The target was adenylate kinase from Paenibacillaceae, possibly a single domain of the protein. The binding site was a mostly helical surface on which leucines lay among charged side chains.

Target sequence: MIFVAGIHGVGKTSWCRERSTHVGIAHYSASTLIAQERNELFTLDKRVDQVEENQLLLLSAVRRICVSQRFLLDGHFCLVNKGNAVERVPYQTFADINPSGIILLKDDVCSIYDRLGARDAQHYDLSFLEKFQNAEMEYAQYVSGKLRCPFSIITPTSTFDLTGFVSECYKEGTL

Starting binder, a 76-residue minibinder: SRAESLREFDRLHREFLRRFLEIRRAARERGESGRGAMRRLAEEIRERVRALLAETGFEEAAQAVLDLIKEAQKRQ

This is the structural model for those sequences.
Amino acid sequence: MIFVAGIHGVGKTSWCRERSTHVGIAHYSASTLIAQERNELFTLDKRVDQVEENQLLLLSAVRRICVSQRFLLDGHFCLVNKGNAVERVPYQTFADINPSGIILLKDDVCSIYDRLGARDAQHYDLSFLEKFQNAEMEYAQYVSGKLRCPFSIITPTSTFDLTGFVSECYKEGTL
Amino acid sequence: SRAESLREFDRLHREFLRRFLEIRRAARERGESGRGAMRRLAEEIRERVRALLAETGFEEAAQAVLDLIKEAQKRQ
């Protein structure tokens, strides 16, 4: 699969939905897959989320879907913890799901701020959004380098050859 | 049918993950590793996956369950 990252408010889910339709591949959101997998396993158990469990839930869902499909998976490299600090998702999560390629969406932080405000989801000031996006980008570069997979940084409005990128990620003889 | 075979492998995926997480939670509550119980679960599910593979021939679905077991055991 191809992992599509970017901070909340960058527009990655809408971007993925539109582009996946045009190239004829599926699209899933990591948070949705985790919630669905959890709900099906623990219908009577509503224990608080554990980061380690979320990693296994995501891996289970990704492995099942990869049996029959190529897809975009939208998600995050970094999360905001309870102390309002940016925290990296453990590298082992990305090594295990083993994406064939990574796309990072970034945008002007004022645009992100305005988009979040329009949804009544504005939780962070511009300074924090900038720090969060920089951390996401830096970690995405680190992870893609370690995995040695194709990597692109784009904006939501840019013309991007997704068909060509998919071909690069899945080219014959590349594992 | 192919759809029924895929659903059977999906059930094995979910059964393994549910039981693995239950063993891990119970072991943590008692201050134990749970490693032996998790190993026995992995061996049981591998045997059932291989039997289902022999019956259905659906190699990709079987490998997906085997890969999940392998990755989960790395996290012990």

All structures and binding effects here were model predictions, and experiments might show otherwise. The starting design served as the first lead.

## Candidate 1

With L to N at position 68 and E to L at position 71, computed binding fell sharply. In binder helix 3, L68 had rested against target L59 and S60, and E71 against target L59 and D96. No reliable pose emerged. Asparagine may have been too polar beside L59, but the mutations were not separated.

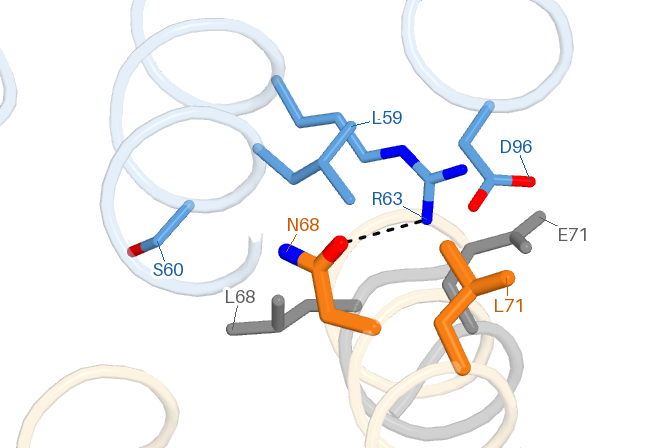
L to N at position 68 and E to L at position 71 near target L59, S60, R63 and D96, with old side chains gray, new ones orange and target residues blue. Only one of the repeated predictions is pictured each time, with dashes for its possible hydrogen bonds; only those that persist from model to model count as bonds in the text.

## Candidate 2

R to M at position 14 and R to K at position 24 weakened the modelled interaction. These helix 1 arginines had formed salt bridges with target E40 and E52, respectively. Methionine has no charge and lysine has less reach than arginine, so either could have mattered, but the pose was too uncertain to tell.

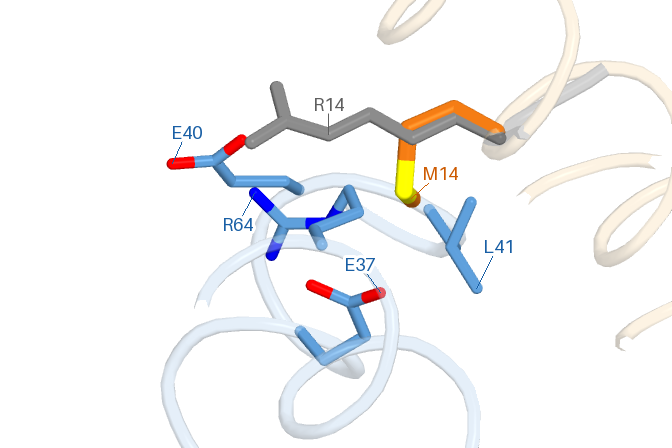
R to M at position 14, overlaid on the earlier design's pose, near target E37, E40, L41 and R64.

## Candidate 3

Computed binding went down with H to G at position 13 and L to D at position 68. Binder H13, in helix 1, had lain against target R64. Glycine removed that side chain and tends to destabilize helices, while aspartate put a charge where leucine had met target L59. Both were plausible causes, and the binder could not be placed with confidence.

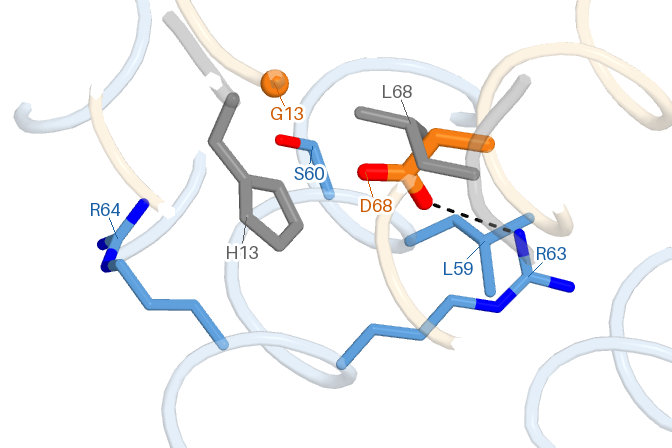
H to G at position 13 and L to D at position 68, with target L59, S60, R63 and R64.

## Candidate 4

H to Y at position 13, on its own, made the modelled interaction much weaker. No dependable pose replaced the one in which histidine had touched target R64. The larger ring may not have fitted there, or may have lacked the right hydrogen-bonding geometry.

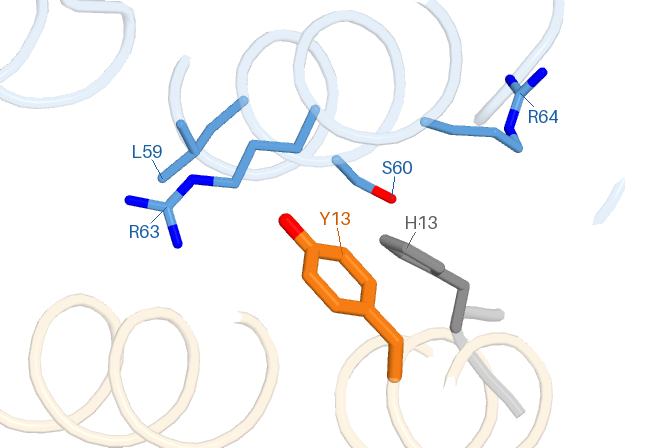
H to Y at position 13 beside target L59, S60, R63 and R64.

## Candidate 5

A to V at position 64 and E to V at position 71 left computed binding about level. Binder V64 kept alanine's contact with target R63 and also reached V67. Binder V71 still touched target L59 and D96, without glutamate's like charge beside the aspartate. Losses elsewhere, including binder L17 against target L56 and binder L68 against target S60, may have offset these gains. The current lead stayed.

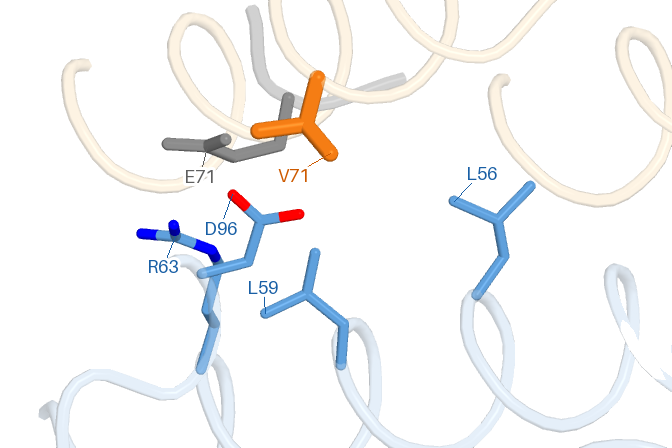
E to V at position 71, with target L56, L59, R63 and D96.

## Candidate 6

The modelled interaction grew stronger with E to L at position 71 and K to R at position 74. Binder L71 lay against target D96 without the former charge clash, although it lost contact with L59. Neither lysine nor arginine at position 74 engaged the target steadily. Elsewhere, binder H13 gained a hydrogen bond to the backbone of target S60, and binder R75 one to target Q55.

Charge relief may have helped, but valine had offered it too without a net gain, and neither mutation was tested alone. Both were carried forward. Their success also cast suspicion on N68 in candidate 1.

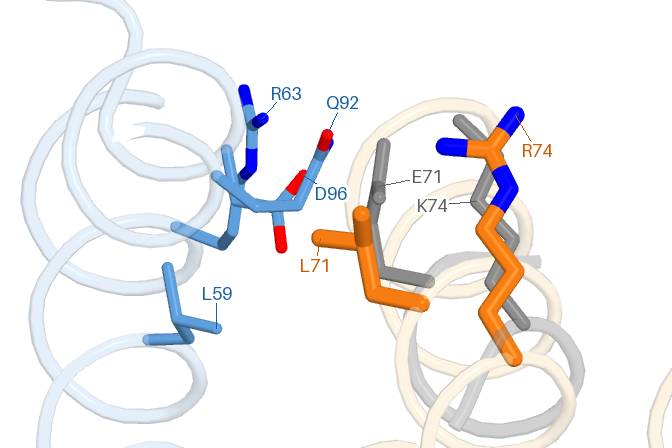
E to L at position 71 and K to R at position 74, with target L59, R63, Q92 and D96.

## Candidate 7

A to F at position 72 raised computed binding. The helix 3 alanine had only grazed target L56, whereas phenylalanine covered both L56 and L59, probably burying more nonpolar surface. Binder R24 also settled against target L56, and binder R75 hydrogen-bonded to target T93. This candidate became the current lead.

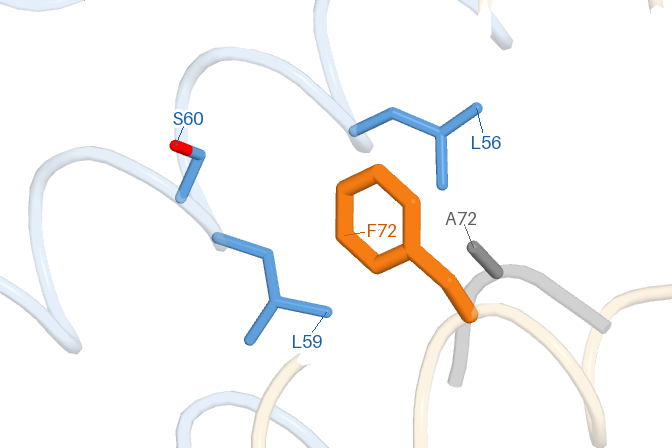
A to F at position 72 beside target L56, L59 and S60.

## Candidate 8

After E to Y at position 22 and R to Q at position 25, the modelled interaction was weaker. Binder R25, in helix 1, had touched target L44, hydrogen-bonded to the D45 backbone and formed a salt bridge with E53. Glutamine held none of these contacts. Binder Y22 reached target T43, where glutamate had only brushed L44. Losing the arginine seemed the likelier cause.

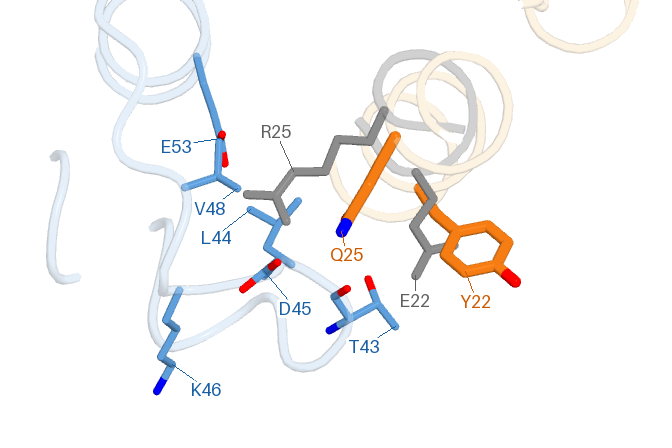
E to Y at position 22 and R to Q at position 25, with target T43, L44, D45 and E53.

## Candidate 9

E to L at position 22 made little difference to computed binding. Leucine met target L44 more fully than glutamate had, but this contact apparently added little, and the mutation was not kept.

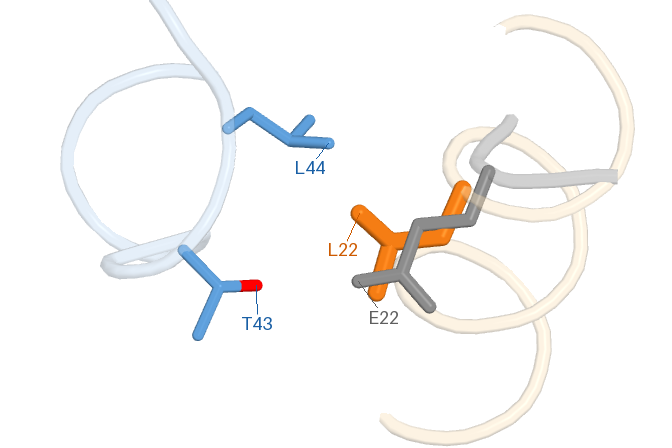
E to L at position 22 near target T43 and L44.

## Candidate 10

Computed binding dropped steeply with R to Q at position 14 and F to Y at position 72. Binder Q14 traded the salt bridge with target E40 for hydrogen bonds to E37 and E40. Binder Y72 still covered target L56 and L59 and added a hydrogen bond to the L56 backbone. The new bonds evidently did not compensate, perhaps for the lost charge or for a hydroxyl placed among leucines.

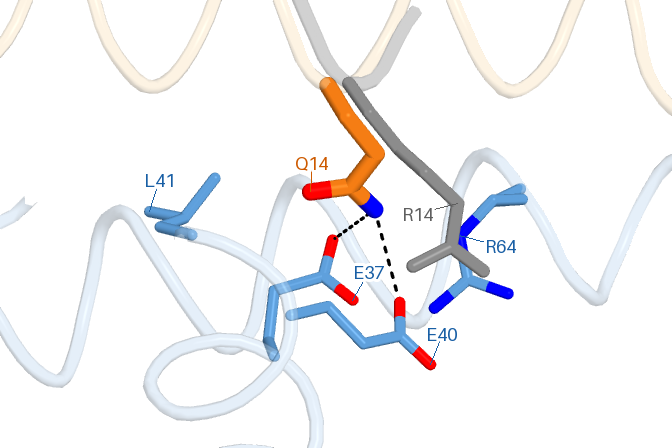
R to Q at position 14, with target E37, E40, L41 and R64.

## Candidate 11

L to Y at position 17 and R to K at position 25 greatly weakened the modelled interaction. Binder L17, in helix 1, had nestled among target E37, L41, L57 and S60, where tyrosine may have been too bulky. Lysine retained the charge of binder R25 but perhaps not its hydrogen-bonding pattern. Without a trustworthy pose, both explanations remained tentative.

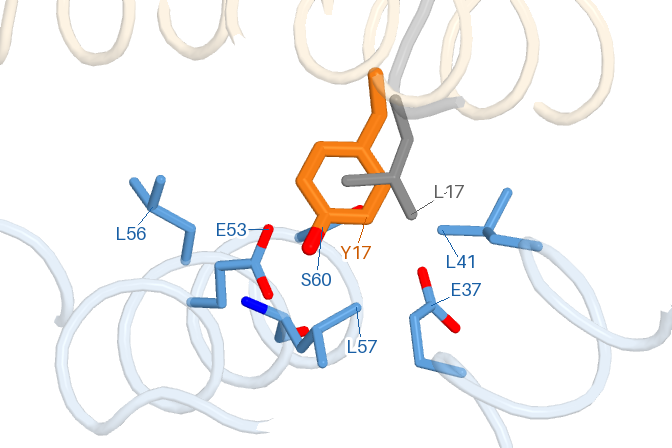
L to Y at position 17 among target E37, L41, L57 and S60.

## Candidate 12

With A to D at position 64 and F to V at position 72, computed binding went far down. Binder D64 gained a salt bridge with target R63, which alanine had scarcely touched. Binder V72, however, lost target L59 and only skimmed L56, and binder R24 also left L56. The fall was consistent with uncovering these leucines, although the aspartate could have contributed.

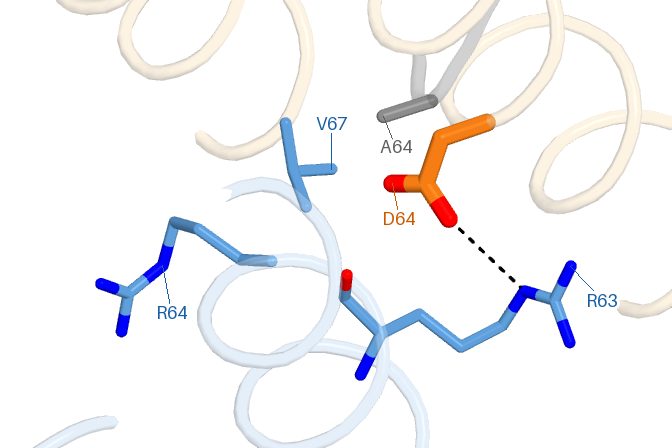
A to D at position 64 beside target R63, R64 and V67.

## Candidate 13

The modelled interaction became much weaker with L to A at position 21 and F to L at position 72. Binder L21, in helix 1, had contacted target L44, E53, L56 and L57, and binder F72 had covered L56 and L59. Both replacements were smaller and presumably left gaps over the same nonpolar patch, but no convincing pose was obtained.

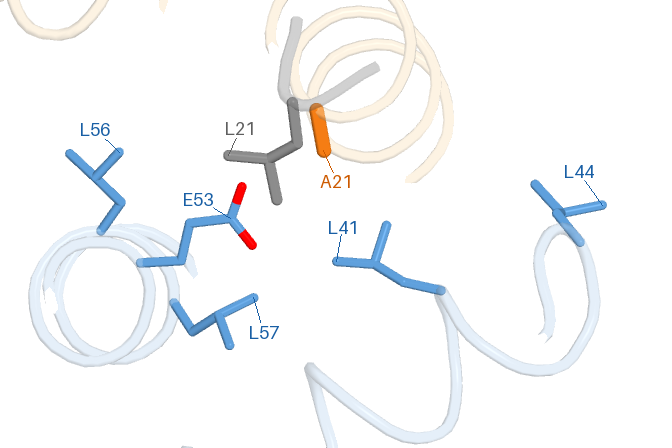
L to A at position 21, with target L41, L44, E53, L56 and L57.

## Candidate 14

Computed binding went up with L to K at position 6 and K to R at position 70. Binder L6, early in helix 1, had made no lasting target contact. Lysine hydrogen-bonded to the backbone of target R64 and lay against V67, a setting suited to its charged tip and aliphatic stem. Position 70 stayed out of steady contact. Binder F58 also reached target V67, and binder R74 formed a salt bridge with target D96. K6 was the more evident contributor, though not tested alone, and both mutations entered the current lead.

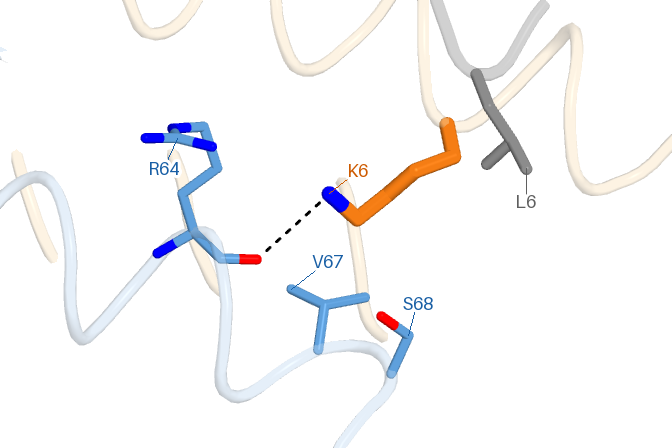
L to K at position 6 near target R64, V67 and S68.

## Candidate 15

E to L at position 22 and L to I at position 68 left the modelled interaction essentially unchanged. Position 22 made no steady contact either way. Binder I68 preserved leucine's contacts with target L59 and S60 and added R63, which also paired with binder D67. Against this, binder H13 lost its bond to the target S60 backbone and binder F72 left target L59. Neither mutation was retained.

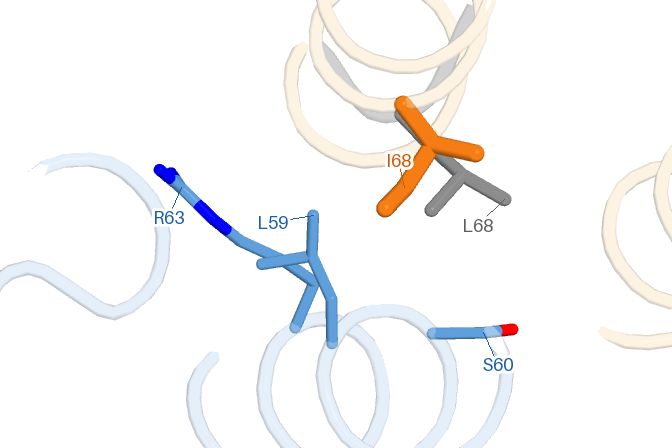
L to I at position 68 beside target L59, S60 and R63.

## Final design and target preferences

Candidate 14 was the best design overall, with a confidently modelled interface and far stronger predicted binding than the start. It carried K6, R70, L71, F72 and R74.

Final sequence: SRAESKREFDRLHREFLRRFLEIRRAARERGESGRGAMRRLAEEIRERVRALLAETGFEEAAQAVLDLIRLFQRRQ

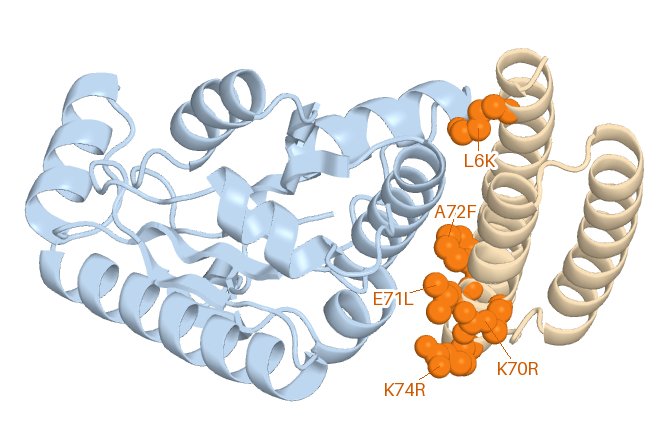
The final complex, with the target pale blue, the binder pale orange and side chains differing from the start as orange spheres.

The predictions favored nonpolar cover for target L41, L56, L57 and L59, supplied by leucines at binder positions 17, 21 and 71, leucine or isoleucine at 68, and phenylalanine at 72. The phenylalanine was the only gain traced to a single mutation. Around this core, they favored binder arginines facing target acids: R14 with E40, R24 and R28 with E52, R25 with D45 and E53, and R74 and R75 with D96. Binder H13 and K6 added hydrogen bonds to the target backbone at S60 and R64.

The predictions disfavored tyrosine at binder position 13. Less certainly, because the mutations came in pairs, they argued against polar residues at 68, an acid at 71, tyrosine at 17 or 72, smaller side chains at 21 or 72, and replacing the arginines at 14, 24 or 25.